# Design review: a nanobody against DnaK

The target was the molecular chaperone DnaK from Roseobacteraceae, possibly a single domain of it.

Target sequence: MGSIRNMNDTRRESYRTLIETRLADLAQEDALGQDAQAVVTLDQQAVGRLSRMDALQAQAMAKAQQSRRTQLSSLLHAALRRLDSNEFGYCDDCGEEIGEKRLMLNPTVTRCISCASG

Starting nanobody, numbered sequentially along the chain: QVQLQESGGGLVQPGGSLRLSCAASGFTIYPNYMSWVRQAPGEGREWVSSILAILDYIWYADSVKGRFTIARDNVKNTLYLLMDSLKSDDTAVYYCAKSLFMDPDGGFDYWGQGTQVTVSS

Predicted starting complex, target first:
Amino acid sequence: MGSIRNMNDTRRESYRTLIETRLADLAQEDALGQDAQAVVTLDQQAVGRLSRMDALQAQAMAKAQQSRRTQLSSLLHAALRRLDSNEFGYCDDCGEEIGEKRLMLNPTVTRCISCASG
Amino acid sequence: QVQLQESGGGLVQPGGSLRLSCAASGFTIYPNYMSWVRQAPGEGREWVSSILAILDYIWYADSVKGRFTIARDNVKNTLYLLMDSLKSDDTAVYYCAKSLFMDPDGGFDYWGQGTQVTVSS
């Protein structure tokens, strides 16, 4: 019938662990990605045109992935703050519970489906 | 470095069974969104199943529910797809995928090379 506003403690700690794991994964991926972002020395005579294009494409993909990881890290830290303030899992706009299917797929969401679409 | 390697595909008759494996390295499967995705010849990619073991959630596409089972082995850091009652419509290359989120806006970040499953009489 009516929703209980507070998520139970076991569920909250599962989400905290999930979020902290994602942050750790992002930090590990940042360390691995830094090698791919190393300065590319372009020497067409030594490397060849096709090899140079492959290296530039790989560097561009690594930089794009780094930008995405930075954005996700910011969203995940915000989700941790919501966990600490008892706001996690509730829509910022209407206050209703965010559906669990939506929340467990992406714990950084702050709005229910109705408010996010409108 | 995150790497995913699928295996276990092959040729099988309708009604048959297969077990696909996905060996993961560079990360652990347990706290991650792990998925199986397939691509039939000439078609787009189709989501099959996902698992988020840390929260005890498993999802299946309607087309495979009741026939496929997603599983994992934390010791071997390996994801599985147990396929039963295979039909010709299941013929596809099957990919293992890792993502930070399952939200459609998040997408899948890493893919394996794929393993071919062919169901024919």

All structures and binding outcomes here were predicted from modelled complexes, and none was measured.

## Positions across the binder loops

The first candidate, G26N+L100P, tended to worsen predicted binding against the starting design, which remained the reference. It replaced a flexible glycine in CDR1 and put a rigid proline into CDR3. Neither design could be placed reliably on the target, so contacts could not explain the result.

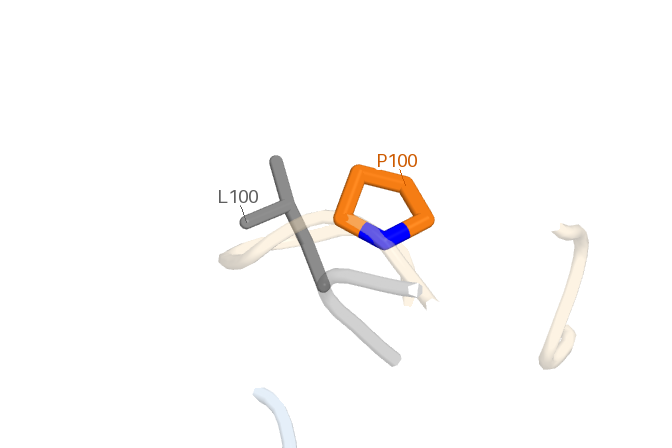
L100P, with the old binder laid onto the new pose and no target residue near enough to draw; close-ups show the old side chain in gray, the new one in orange and any target residues in blue. Here and below, any dashes link polar atoms that lie close in one sampled model; the discussion ignores those that don't recur across predictions.

N32L+L55N was assessed as probably a worse binder in the model. It exchanged a polar residue for a hydrophobic one in CDR1 and did the reverse in CDR2. The binding geometry was again uncertain before and after, and the pair was dropped with neither mutation singled out.

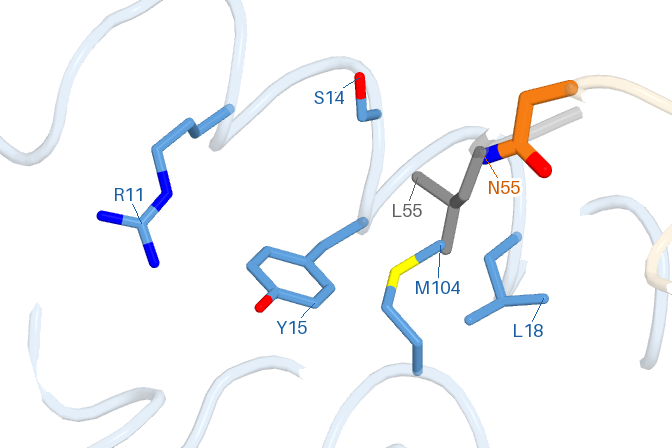
L55N beside target residues R11, S14, Y15, L18 and M104.

P31T left the predicted hold on the target tighter than that of the reference. The complex now had a well-defined pose, in which binder T31 in CDR1 rested against target T21 and its backbone hydrogen-bonded to target R22. Removing the proline ring plausibly let the loop adopt a shape that suited this helix. P31T was carried forward.

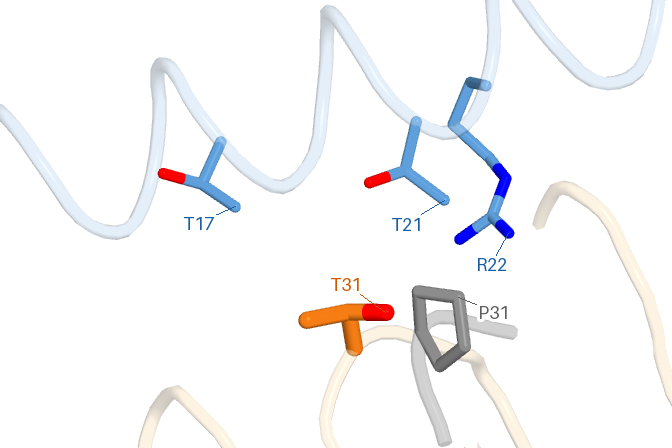
P31T with target residues T17, T21 and R22.

## Around target M104, L105 and the adjacent helix

Per the model, M102G probably boosted affinity by a large margin. Binder M102 in CDR3 had lain against target L105, whereas the glycine formed a backbone-to-backbone hydrogen bond with it. Binder Y33 gained contact with target R22 and binder L52 with target M104, although binder F101 lost target L72. With no side chain and more backbone freedom, glycine may have let the main chains approach closely enough to pair. This candidate became the reference.

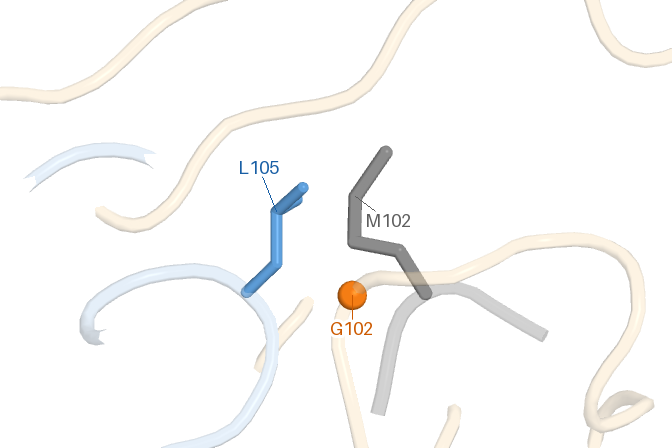
M102G next to target L105.

Next came L55E, which tended to make predicted binding far worse and was rejected. Binder L55 in CDR2 had nestled against target R11, Y15 and M104, with a backbone hydrogen bond to R11. Glutamate kept only M104 of these and hydrogen-bonded to target S14. Binder Y57 and I58 found new hydrogen bonds to target E100 and K101, respectively, but binder N32 lost its bond to target R22, and binder L52 left target L18 and M104. The new polar contacts apparently could not repay the lost hydrophobic packing.

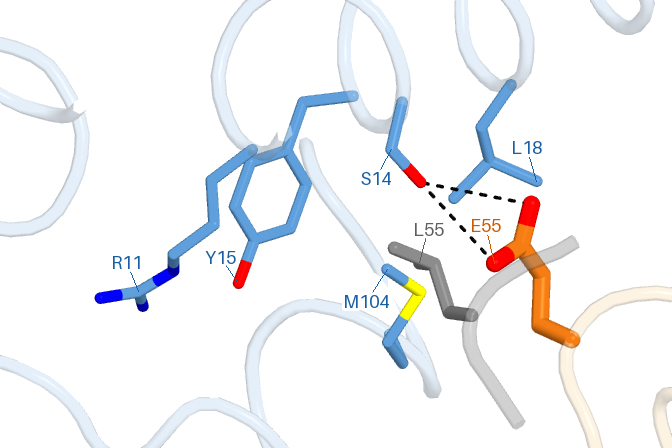
L55E among target residues R11, S14, Y15, L18 and M104.

The computed verdict on Y33S was a much worse binder, and the tyrosine stayed. Its ring had reached from CDR1 across target L18, R22 and L105, and it had hydrogen-bonded to the backbone of target M104. With serine, no dependable pose emerged. Serine retains a hydroxyl but was probably too short to bridge these two stretches of the target.

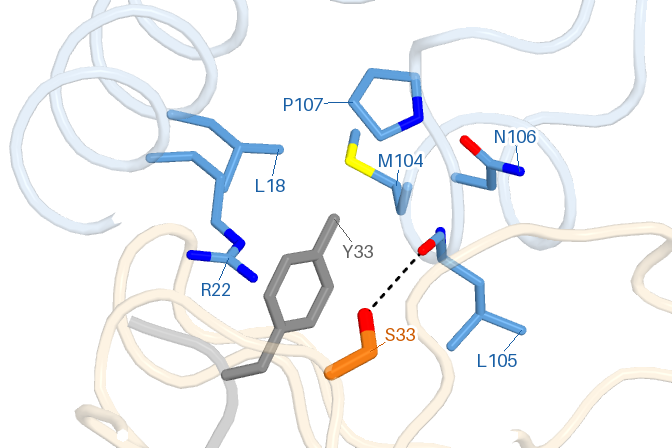
Y33S with target residues L18, R22 and M104 through P107.

N32E+Y57Q left the modelled grip far looser than the reference's. Binder position 32 traded a hydrogen bond to target R22 for a salt bridge, but brought its negative charge close to target D25. Binder Y57 had covered target K101, M104 and L105, while glutamine reached only M104. The pose shifted: binder T31 and I54 gained contact with target L18, and binder Y33 lost its packing on target L18 and R22 and its bond to the M104 backbone. Either charge repulsion or loss of the ring could have been responsible, and neither mutation was kept.

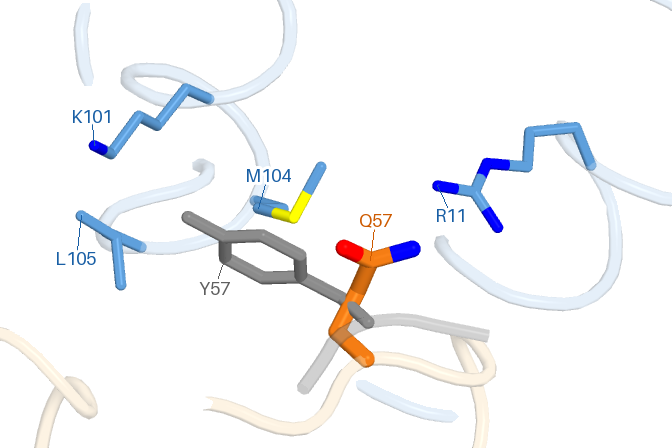
Y57Q near target residues R11, K101, M104 and L105.

According to the model, L55D probably lowered affinity sharply, so leucine was retained. Where the leucine had engaged target R11, Y15 and M104, the aspartate variant had no trustworthy placement at all. Together with L55E, this suggested that the site disfavored an acid despite the nearby arginine, whose long aliphatic stem can itself serve as a packing surface.

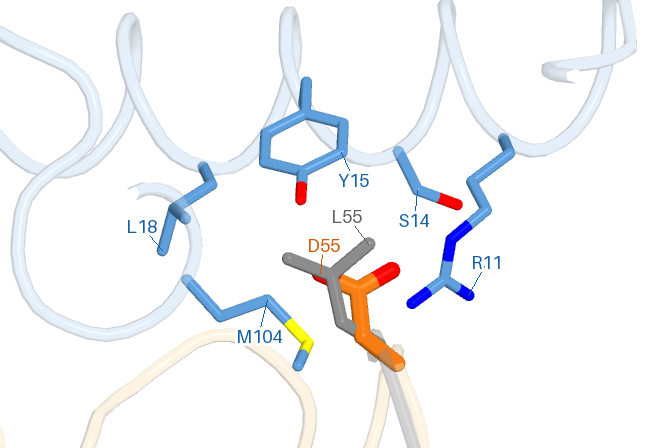
L55D laid onto the earlier design's pose, with target residues R11, S14, Y15, L18 and M104.

## CDR3 and its target contacts

G107D+D109T, taken together, tended to improve predicted binding. Binder G107 had made no lasting contact, whereas D107 lay against target R68 and formed a salt bridge with it. Binder D109 had sat close to the like-charged target E29, and threonine removed that pairing without making a steady contact of its own. Between them, binder F108 gained packing on target L26, Q65 and R69. Better charge matching was a reasonable explanation, though the credit could not be divided. Both mutations entered the reference.

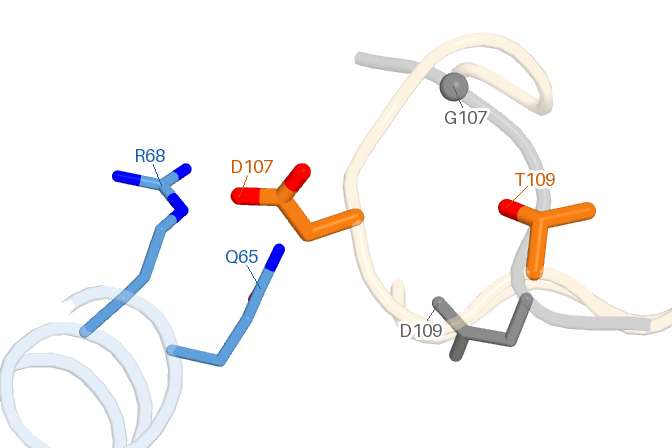
G107D+D109T with target Q65 and R68, the old binder laid onto the new pose.

F101I+F108R registered in the model as probably a far worse binder and was set aside. Binder F101 had contacted target L76, N106, P107 and T108, while binder F108 had spread over target L26, E29, Q65, R68, R69 and L72. The variant could not be positioned with confidence. An arginine near target R68 and R69 may have been repelled, or the β-branched isoleucine may have fitted poorly; neither was tested alone.

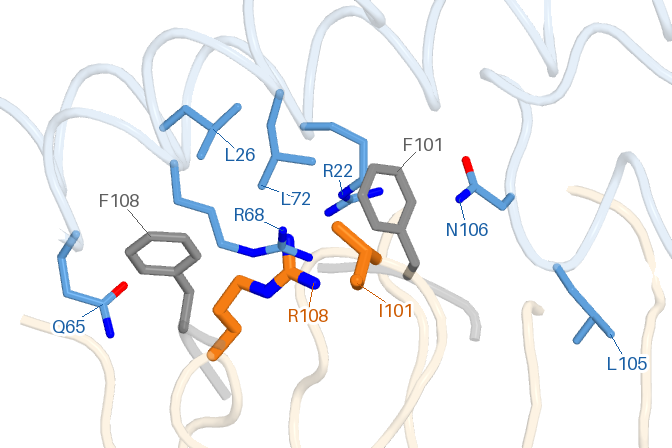
F101I+F108R laid onto the earlier design's pose, with target residues R22, L26, Q65, R68, L72, L105 and N106.

F101L left the predicted hold about as it was. Leucine kept contact with target N106 but no longer reached target L76, P107 or T108. The full spread of the ring therefore seemed dispensable when a smaller hydrophobic residue took its place. With no clear gain, the reference kept F101.

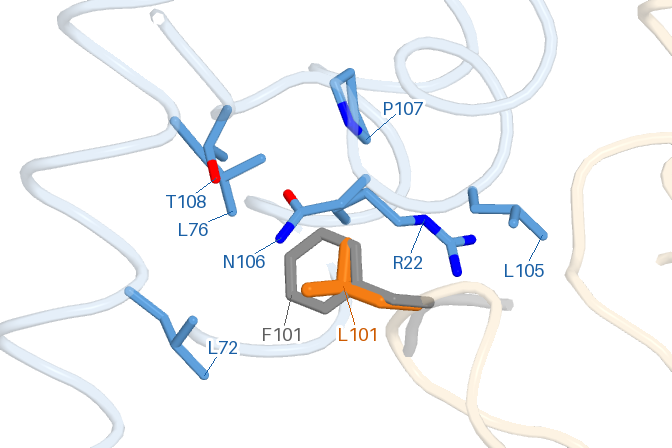
F101L among target residues R22, L72, L76 and L105 through T108.

## CDR2 and CDR1 against the target helices

Per the model, Y57F probably did not alter affinity appreciably. Phenylalanine preserved the tyrosine's contacts with target K101 and M104 and added target L105. The ring, which suits these long aliphatic side chains, appeared to serve just as well without the hydroxyl. The reference was unchanged.

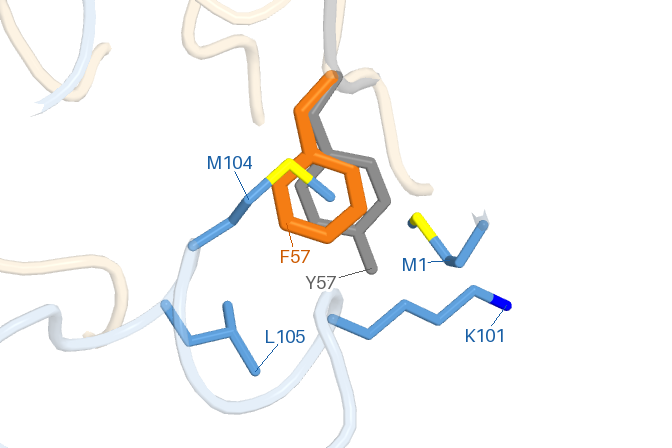
Y57F with target residues M1, K101, M104 and L105.

The reversion T31P tended to worsen predicted binding greatly. Proline still touched target T21, but the backbone hydrogen bond to target R22 disappeared. Binder Y57 also lost its packing on target K101, as did binder D107 on target R68, and binder K98 no longer sat near the like-charged target R22. As with P31T, the likely reading was that proline constrained CDR1 unfavorably. Threonine stayed.

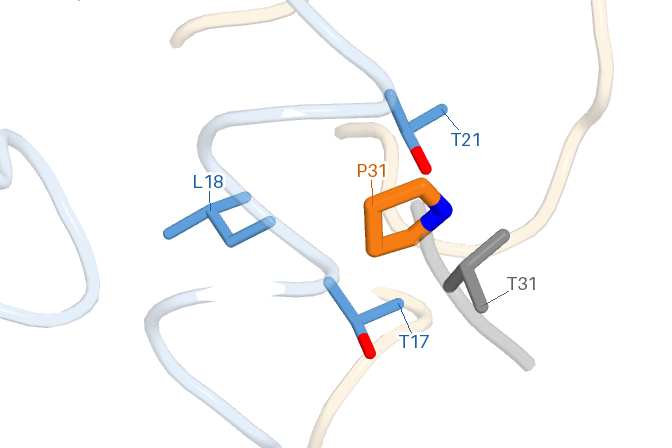
T31P beside target residues T17, L18 and T21.

## CDR3 around target D25 and E29

F101Y+Y110N was rated by the model as probably a much worse binder. Binder Y101 retained only target N106 among the phenylalanine's partners. Binder Y110 had both leaned on and hydrogen-bonded to target E29, whereas asparagine made no persistent contact. Binder L100 also lost its backbone bond to target R22, and binder F108 lost target L26 and Q65. The cost could have come from the added hydroxyl at 101, the missing ring at 110 or both, and the pair was discarded.

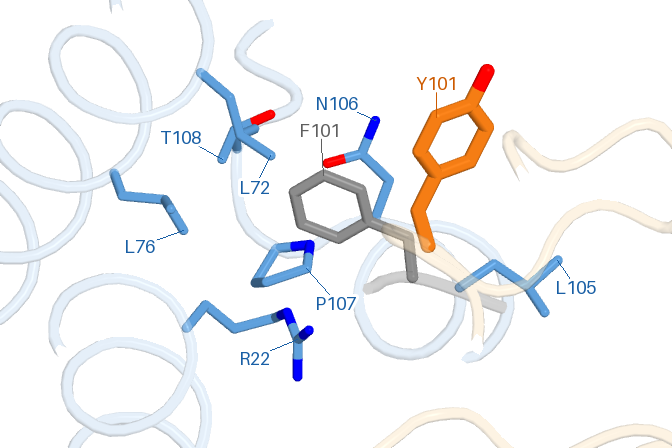
F101Y among target residues R22, L72, L76 and L105 through T108.

With F108L, the computed grip stayed about level with the reference's. Leucine kept target L26 and E29 but gave up Q65, R68, R69 and L72. Binder D107 shifted its packing from target R68 to L72, and binder Y110 stopped packing against target E29. The broad footprint of F108 apparently overstated its importance. The mutation was not adopted.

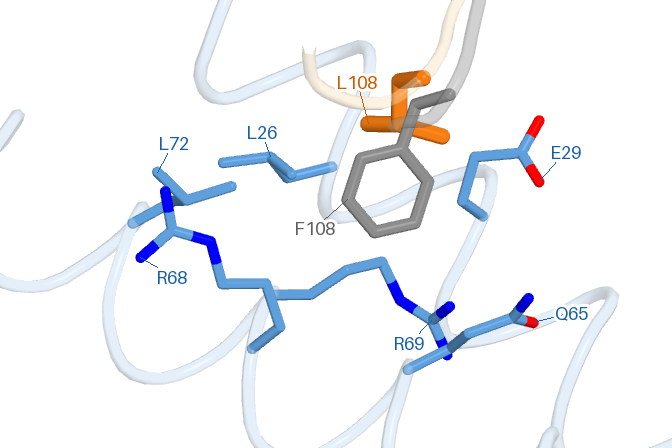
F108L with target residues L26, E29, Q65, R68, R69 and L72.

The model indicated that K98A probably lowered affinity steeply. Binder K98, at the base of CDR3, had formed a salt bridge with target D25 while lying near the positive target R22. With alanine, the complex had no reliable pose. The salt bridge seemed to outweigh the neighboring repulsion, although the lysine might also have supported the loop's shape. K98 was retained.

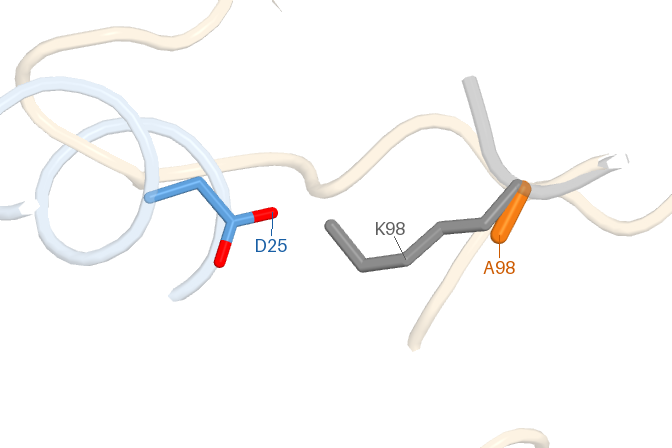
K98A laid onto the earlier design's pose, with target D25.

F108I tended to leave predicted binding alone, and the reference stood. Isoleucine contacted only target E29 and R69, and binder Y110 again lost its packing on E29. Since leucine and isoleucine fared alike with different partners, hydrophobic character probably mattered more here than exact shape.

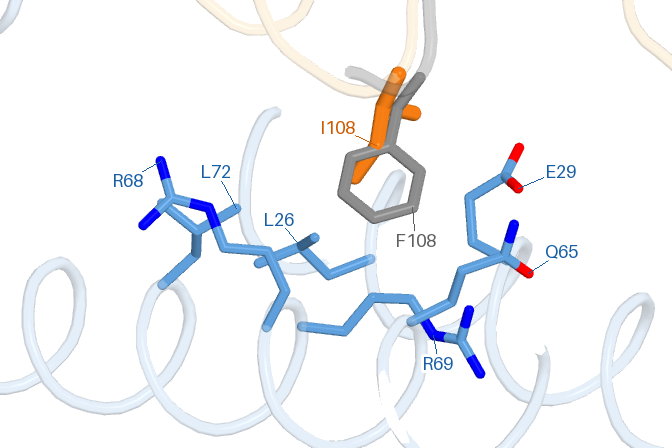
F108I with target residues L26, E29, Q65, R68, R69 and L72.

Y110H came out of the model as probably a neutral change and was not carried forward. Histidine only grazed target E29, where tyrosine had packed and hydrogen-bonded. Binder D107 lost its packing on target R68, and binder F108 lost target L26 and Q65. The bond to E29 thus looked dispensable, making its loss alone an unlikely explanation for F101Y+Y110N.

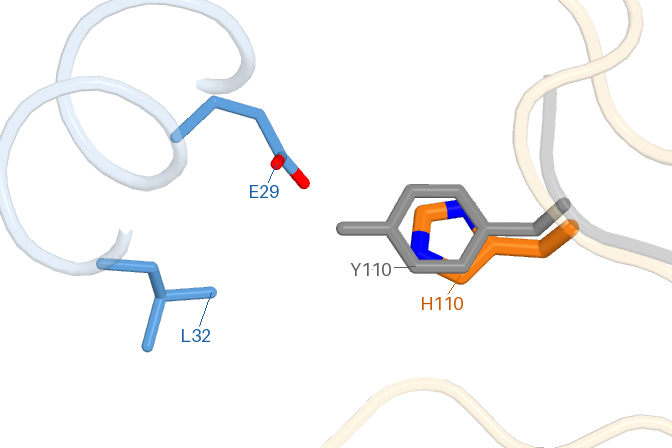
Y110H near target residues E29 and L32.

## The whole interface

The best design was the start with P31T+M102G+G107D+D109T. It had a confidently modelled interface and was predicted to bind far better than the starting nanobody.

Final sequence: QVQLQESGGGLVQPGGSLRLSCAASGFTIYTNYMSWVRQAPGEGREWVSSILAILDYIWYADSVKGRFTIARDNVKNTLYLLMDSLKSDDTAVYYCAKSLFGDPDGDFTYWGQGTQVTVSS

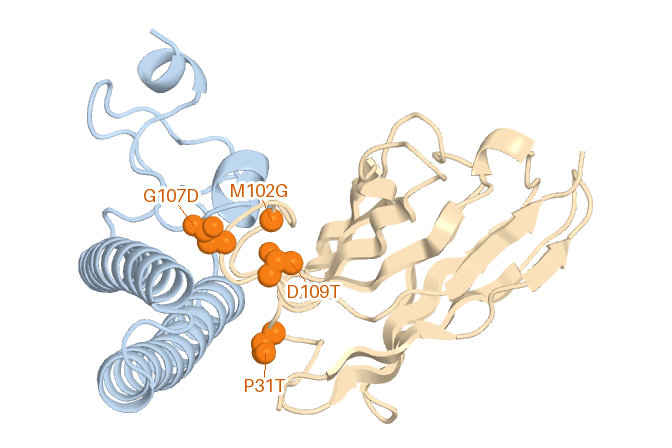
The final complex, with the target in pale blue, the binder in pale orange and side chains that differ from the start as orange spheres.

The predictions favored a binder that covered the target's Y15, L18, M104 and L105 surface with aromatic and aliphatic side chains. Binder Y33 and L55 had the strongest support, with L52, Y57 and W59 packing alongside. Backbone contacts also appeared to matter: threonine rather than proline at binder position 31 went with a hydrogen bond to target R22, and glycine at 102 with main-chain pairing to target L105.

In CDR3, the predictions favored matched charges: binder K98 opposite target D25 and, tested only as a pair, an acid at 107 facing target R68 with a neutral residue at 109. There was latitude at binder positions 57 (tyrosine or phenylalanine), 101 (phenylalanine or leucine), 108 (phenylalanine, leucine or isoleucine) and 110 (tyrosine or histidine).

The changes to avoid, on these predictions, were proline at binder position 31, serine at 33, an acid at 55, a return to methionine at 102 and alanine at 98. N32E+Y57Q, F101I+F108R and F101Y+Y110N were strongly disfavored, and G26N+L100P and N32L+L55N were disfavored on the starting design, but each of those warnings applied to the pair as a whole.